Side-chain swaps in a minibinder against Immunity protein 51

The target was Immunity protein 51 from Bacteroidota.

Target sequence: MRAFPDSLHIFAPLKIIKLNNRSVENYAPFKIKADDYYLIKAEIELLPEYMMLFAKHGYEPNGYCWEGHIIQILEKVNPDLLAHIEFDPEAGGFYAVADSEASQLAFVHTLSPIFQDMETLEAYIRTADRERVDD

Starting binder sequence: PSRETLEKMLALIERLYPHTKAQIAEDKREIVAVGDSDPEEFQGLADQIAHSEKMLPFLKRKRAEIKAELA

Predicted starting complex, target first:
């Protein structure tokens, strides 16, 4: 794969050359925007593998389902982050707002690897307190 | 999973499949309208279309698996 010559390497970081480095793949299934609002979202209707996983465990696979599970995961793996996140889910999507870029990045760096590992995610789903999920 | 769970999963797939097809059609119209006026938006739409098109065979495969378990 010979995408760019050395001269381009000198002037342009590789991430610009490889398309939009804010791409979904770095933080999948979450999308973030580099703006003042520090928004974090997941477009659940575009993520049928997660819908099927949550539904398999008896949940309605909506934004409230994601919120309830994410809160419980963060309580275990990064509890200090919760004070910096405001959740605002809907039926069709997961939405949250961080209070800073650092908190926004901490969110996706913590949760993206877990969500991309279906065995790990399923283990959290299986052990979650169902009464704390308002799906 | 219980029969009830499998039936709920099947109903979800049956709702999601036509929704996904409609979304692909809408995105294809939007990507044409964007054209080369906003390369970042164009690429985002292109990526979303490609993703949505992969969802259709996944949903068909999952539907078949669930129907086999219900049989």
């Amino acid at each position: 794969m010979r995408a760019f010559p050395d001269s381009l390497h000198i002037f342009a970081p590789l991430k610009i050359i490889k398309l939009n480095n804010r791409s979904v793949e770095n933080y999948a299934p979450f999308k973030i925007k580099a703006d003042d609002y520090y928004l974090i979202k997941a477009e659940i209707e575009l993520l049928p593998e997660y819908m099927m996983l949550f539904a398999k465990h008896g949940y309605e696979p909506n934004g409230y389902c994601w919120e309830g599970h994410i809160i419980q995961i963060l309580e275990k793996v990064n509890p200090d982050l919760l004070a910096h996140i405001e959740f605002d889910p809907e039926a069709g999507g997961f939405y949250a707002v961080a209070d800073s870029e650092a908190s926004q990045l901490a969110f996706v760096h913590t949760l993206s690897p877990i969500f991309q590992d279906m065995e790990t995610l399923e283990a959290y789903i299986r052990t979650a307190d169902r009464e704390r999920v308002d799906d | 999973p219980s029969r009830e769970t499998l039936e709920k999963m099947l109903a979800l797939i049956e709702r999601l499949y036509p929704h996904t097809k409609a979304q692909i059609a809408e995105d294809k119209r939007e990507i044409v309208a964007v054209g080369d006026s906003d390369p970042e938006e164009f690429q985002g739409l292109a990526d979303q279309i490609a993703h949505s098109e992969k969802m259709l065979p996944f949903l068909k495969r999952k539907r078949a698996e669930i129907k086999a378990e219900l049989a």

All structures and binding outcomes here were predicted by computer, and none was measured experimentally.

The first design made the binder swaps Thr5→Ile + Asp36→Gly. Thr5, in the first helix, lay against the target's Lys56, while Asp36 sat in a loop with no lasting target contact. The pair ranked better, and both swaps were carried forward. The binder shifted, with Ile5 still against Lys56 and Gly36 still free. Isoleucine may suit the hydrocarbon stem of lysine better than polar threonine does, but neither swap was tested alone.

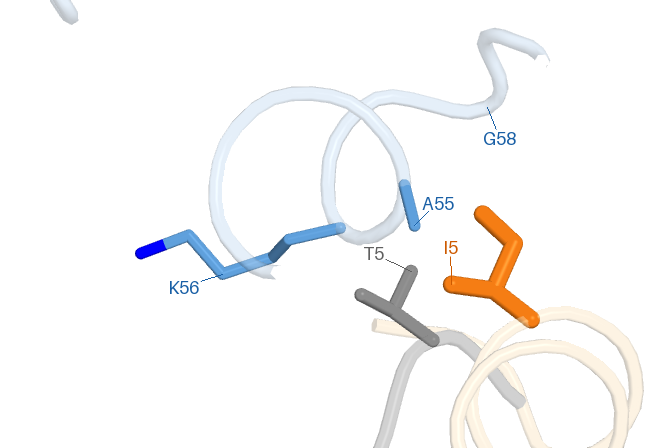
Thr5→Ile, with the old side chain in gray, the new in orange, and the target's Ala55, Lys56 and Gly58 in blue. These views use one predicted model apiece and draw its polar contacts as dashes; some don't hold up in repeat predictions, and the text doesn't count them.

Ile5→Phe next put an aromatic ring at this contact with the target's Lys56. It ranked far worse than the best design so far. No reliable binding arrangement emerged, perhaps because the ring needed more room than the site offered.

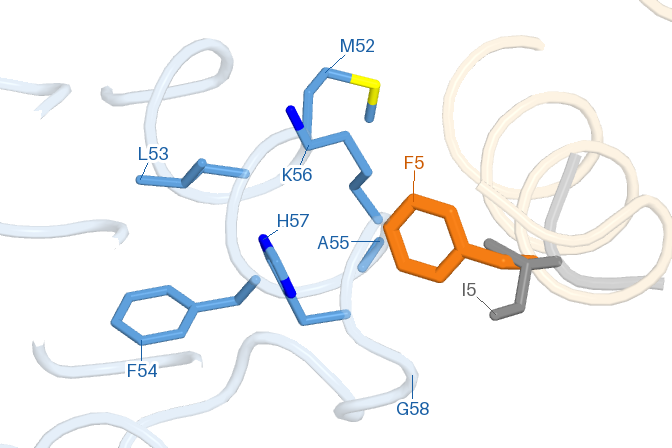
Ile5→Phe, overlaid on the earlier pose, near target residues including Ala55, Lys56 and Gly58.

Ser52→Thr + Phe58→Leu altered the second helix, where Ser52 grazed the target's Leu46 and Phe58 rested on its Pro48 and Glu49. The result ranked worse. Thr52 still grazed Leu46, but Leu58 made no stable contact. The binder moved, gaining some first-helix packing while losing its Pro1 contact and the hydrogen bonds from its His19 and His51. The missing ring seemed the likelier cause, though two things had changed.

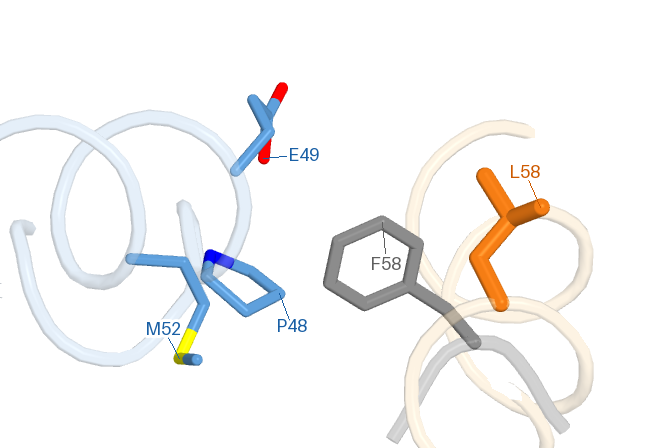
Phe58→Leu beside the target's Pro48, Glu49 and Met52.

Met9→Ile + Gln48→Phe changed both helices. Met9 had nestled among the target's Met52, Ala55 and Lys56, whereas Gln48 only brushed its Leu46. This design ranked far worse and could not be placed on the target with confidence. Branched isoleucine may have lacked methionine's flexible reach, although the new phenylalanine could also have been responsible.

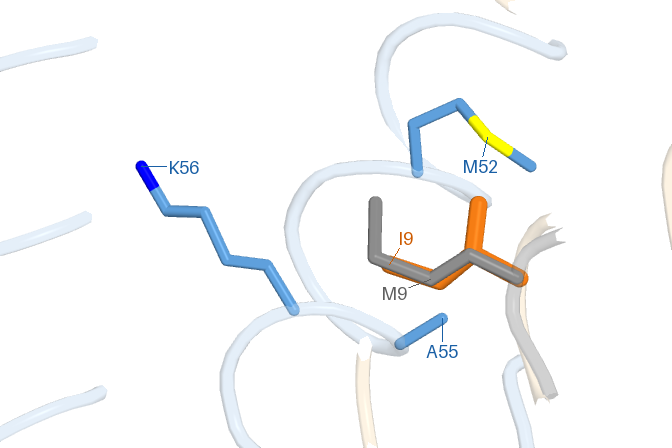
Met9→Ile, overlaid on the earlier pose, with the target's Met52, Ala55 and Lys56.

With Ile5→Trp, the binder offered a double ring in place of the isoleucine touching the target's Lys56. It ranked far worse, and its placement was uncertain. Together with the phenylalanine result, this suggested a size limit at position 5.

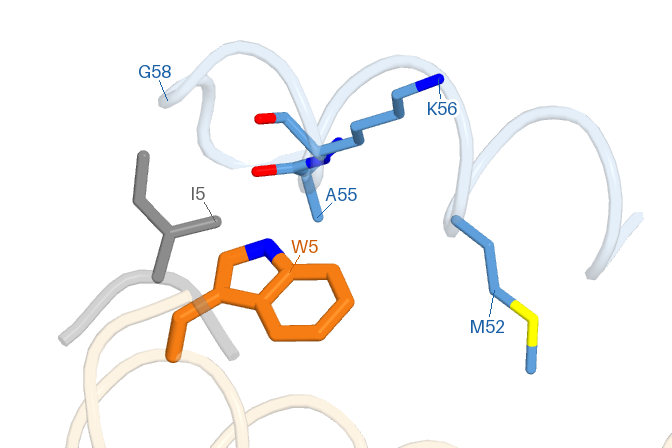
Ile5→Trp near the target's Met52, Ala55, Lys56 and Gly58.

Ile5→Gln + Met55→Glu made two contacts polar: Ile5 on the target's Lys56, and second-helix Met55 on the target's Leu46 and Pro48. The combination ranked far worse, yielding no dependable complex. Burying polar groups without partners costs their interactions with water, which could have counted against either swap.

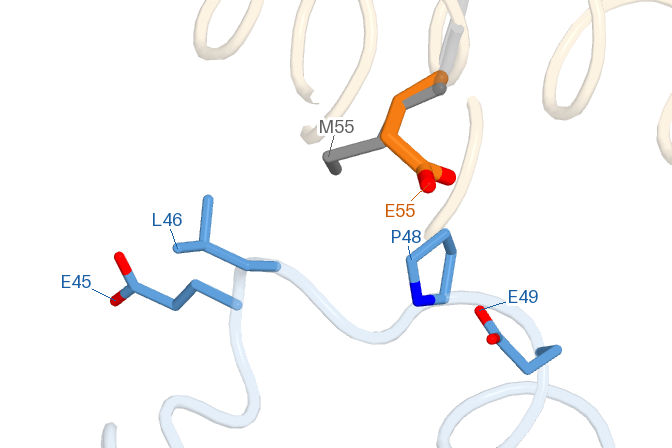
Met55→Glu, overlaid on the earlier pose, with the target's Glu45, Leu46, Pro48 and Glu49.

Leu12→Tyr replaced a first-helix residue that sat against the target's Met51, Met52 and Pro61. The design ranked far worse. Its position on the target was unresolved, plausibly because this nonpolar patch could not accommodate a longer, hydroxyl-tipped side chain.

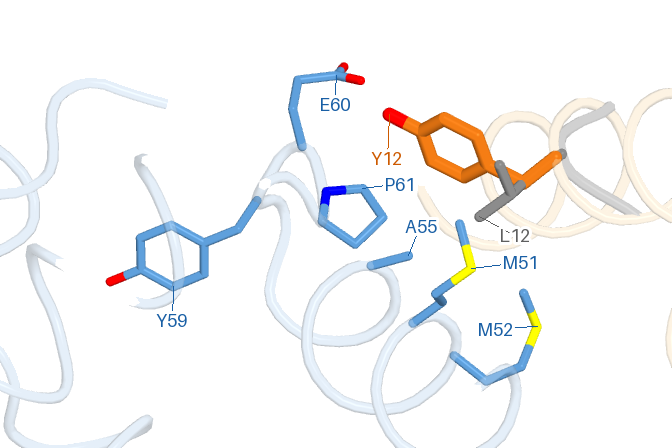
Leu12→Tyr, overlaid on the earlier pose, near target residues including Met51, Met52 and Pro61.

Leu12→Val + Glu40→Leu shortened the same leucine and replaced a second-helix glutamate that had no regular partner on the target. It too ranked far worse. Yet Val12 kept leucine's partners, and Leu40 reached the target's Leu19. The binder's Lys8 and His19 gained packing, while its Pro1 lost contact. These contacts did not explain so large a drop; valine may have fitted more loosely, but the swaps could not be separated.

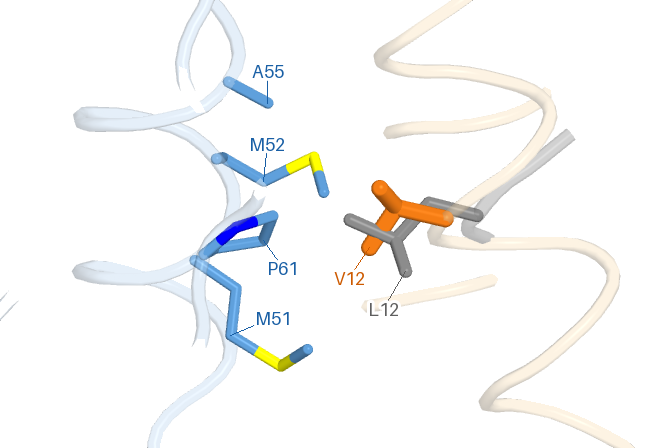
Leu12→Val with the target's Met51, Met52, Ala55 and Pro61.

Leu12→Trp again changed the residue facing the target's Met51, Met52 and Pro61. Tryptophan ranked far worse than leucine and gave no trustworthy pose. Across the three replacements, the site appeared to prefer leucine's size and shape over hydrophobic bulk.

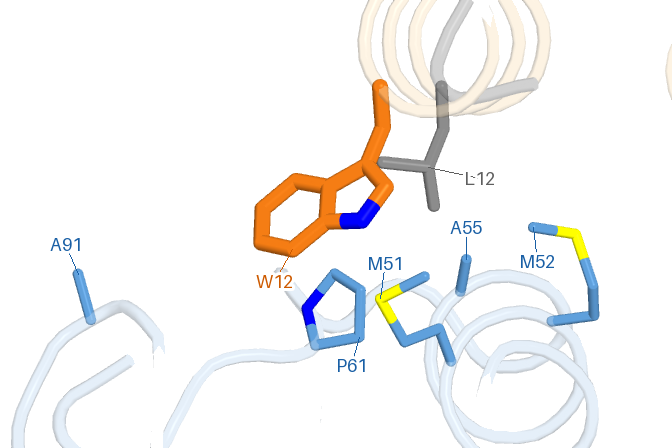
Leu12→Trp among target residues including Met51, Met52 and Pro61.

At the binder's amino terminus, Pro1→Asp exchanged a loop residue that leaned on the target's Lys56. This ranked worse. Although an acid might have paired with that lysine, Asp1 found no lasting partner. The binder shifted, bringing its Leu16 against the target's Met51. Aspartate may simply have preferred water at this exposed end.

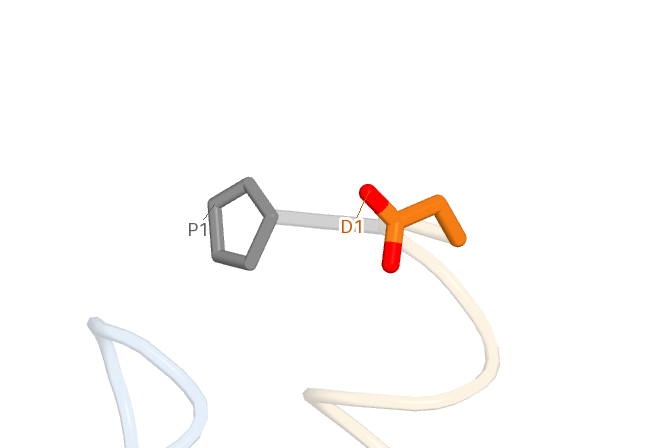
Pro1→Asp, with the old binder overlaid on the new pose and no target residue near enough to draw.

Phe58→Ile changed only the ring resting on the target's Pro48 and Glu49. The design ranked worse. Like leucine before it, Ile58 held no contact and the binder moved. Its Leu16 and Gln23 gained packing, but its Pro1 and His51 lost packing and its His19 lost a hydrogen bond. This single swap strengthened the inference that the ring's reach and flat face mattered.

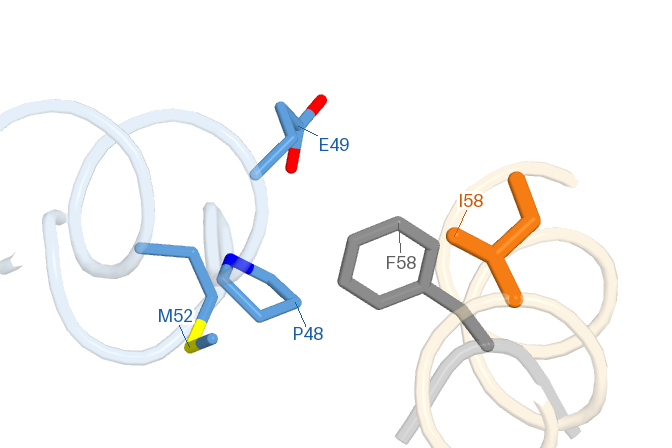
Phe58→Ile beside the target's Pro48, Glu49 and Met52.

Leu16→Lys + Phe58→Tyr added a hydroxyl to that ring and replaced a first-helix leucine that lightly touched the target's Glu45, Pro48 and Met51. Together they ranked worse. In the shifted pose, Lys16 formed a salt bridge with the target's Glu45 and hydrogen-bonded to its backbone, while Tyr58 kept the ring's partners and added the target's Met52. However, the binder's His19 lost its hydrogen bond to Glu45. The new bonds may not have repaid that loss, but the contacts gave no clear answer.

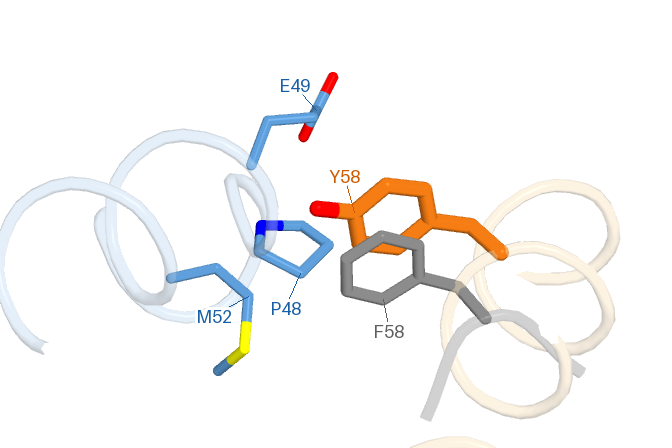
Phe58→Tyr with the target's Pro48, Glu49 and Met52.

Met9→Phe substituted a ring for the chain lying among the target's Met52, Ala55 and Lys56. The variant ranked far worse, with no convincing placement. A rigid ring probably could not follow the surface of the target helix as methionine did.

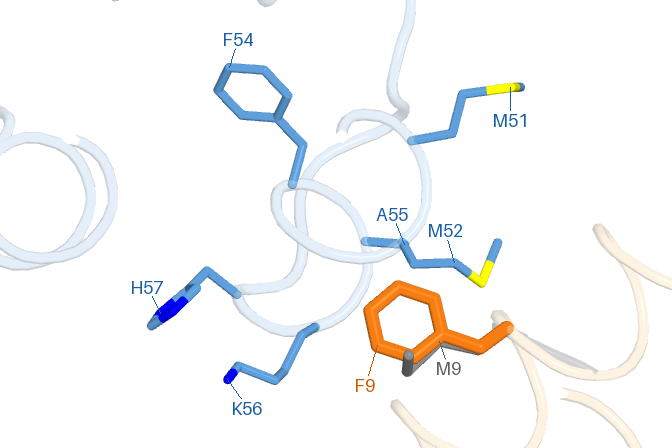
Met9→Phe, overlaid on the earlier pose, near target residues including Met52, Ala55 and Lys56.

Met9→Asp put an acid at the same site, next to the target's Lys56. This also ranked far worse and left the complex ill-defined. Short, charged aspartate presumably sacrificed nonpolar packing. All three replacements were consistent with a need for a long, flexible, hydrophobic chain.

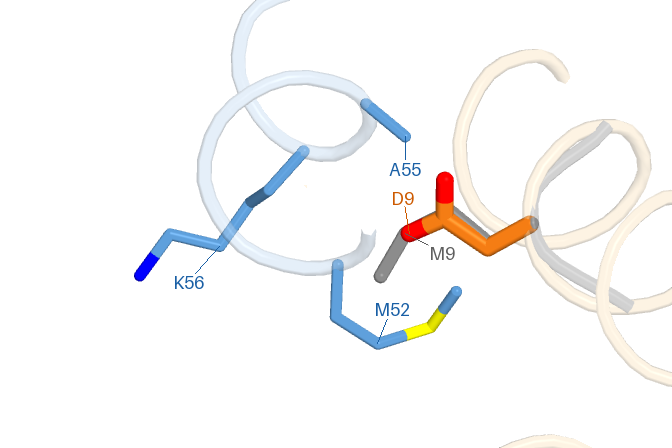
Met9→Asp, overlaid on the earlier pose, with the target's Met52, Ala55 and Lys56.

In the second helix, Asp47→Thr + Met55→Trp replaced an aspartate with no persistent target contact and the methionine covering the target's Leu46 and Pro48. The pair ranked far worse, and no arrangement was predicted reliably. Crowding by tryptophan seemed plausible, though threonine, a modest helix former, may have contributed.

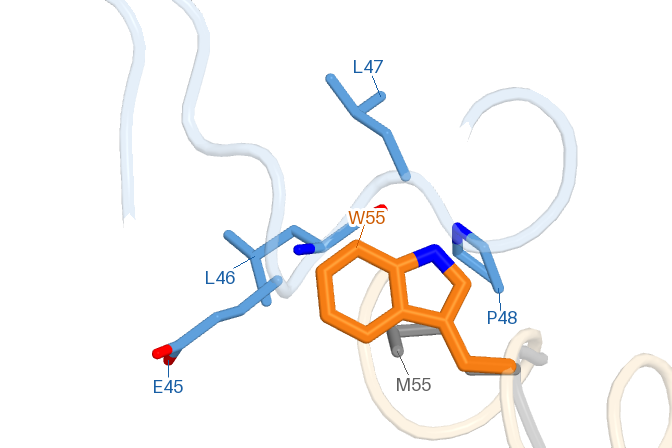
Met55→Trp, overlaid on the earlier pose, with the target's Glu45, Leu46, Leu47 and Pro48.

Lys62→Glu reversed the charge of a second-helix residue lying against the target's Met52. It ranked better and became the best design so far. Glu62 only skimmed Met52, but the binder resettled, its Ile5 reaching the target's Gly58 and its Leu16 meeting the target's Pro48 and Met51. The binder gave up its Pro1 contact, its His19 hydrogen bond and its His51 packing against the target's Leu46. The gain may have come from this repositioning, since glutamate's own contact did not explain it.

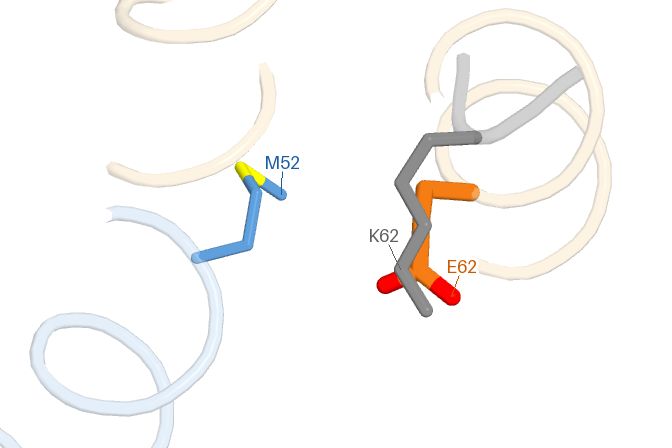
Lys62→Glu beside the target's Met52.

The best design overall carried Thr5→Ile + Asp36→Gly + Lys62→Glu. It ranked far better than the start, with a confidently predicted interface.

Final binder sequence: PSREILEKMLALIERLYPHTKAQIAEDKREIVAVGGSDPEEFQGLADQIAHSEKMLPFLKRERAEIKAELA

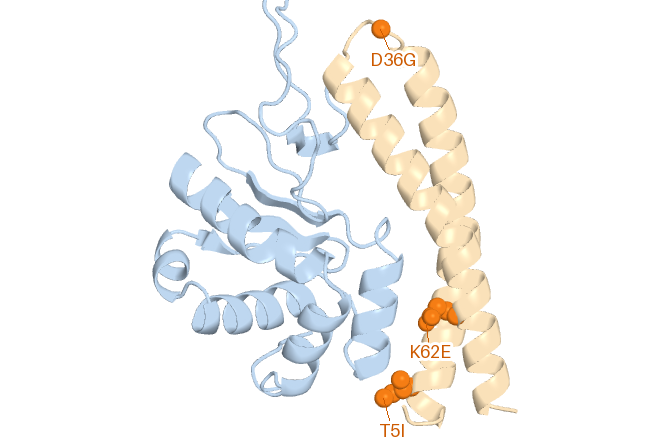
The whole final complex, with the target in pale blue, the binder in pale orange and side chains differing from the start as orange spheres.

The predictions favored closely fitted nonpolar side chains along the target helix running from Pro48 to Lys56. On the binder's first helix, that meant compact Ile5, flexible Met9 and medium-sized Leu12, supported by Ile13 and Leu16. On its second, it meant an aromatic ring at position 58 and probably methionine at 55, which was only changed alongside other swaps. Glutamate was preferred to lysine at binder position 62. Polar contacts bordered this core in the final model: the binder's Arg15 paired with the target's Glu45, its Gln48 with the target's Lys31, and its His51 with the target's Glu49 and Leu46 backbone.

The predictions disfavored aromatic rings at binder positions 5, 9 and 12, aspartate at 1 or 9, and branched aliphatic chains at 58. Paired swaps also cast doubt on valine at 12 and on glutamate or tryptophan at 55. Keeping the shape of the hydrophobic core generally served better than enlarging it or placing a charge beside a possible partner.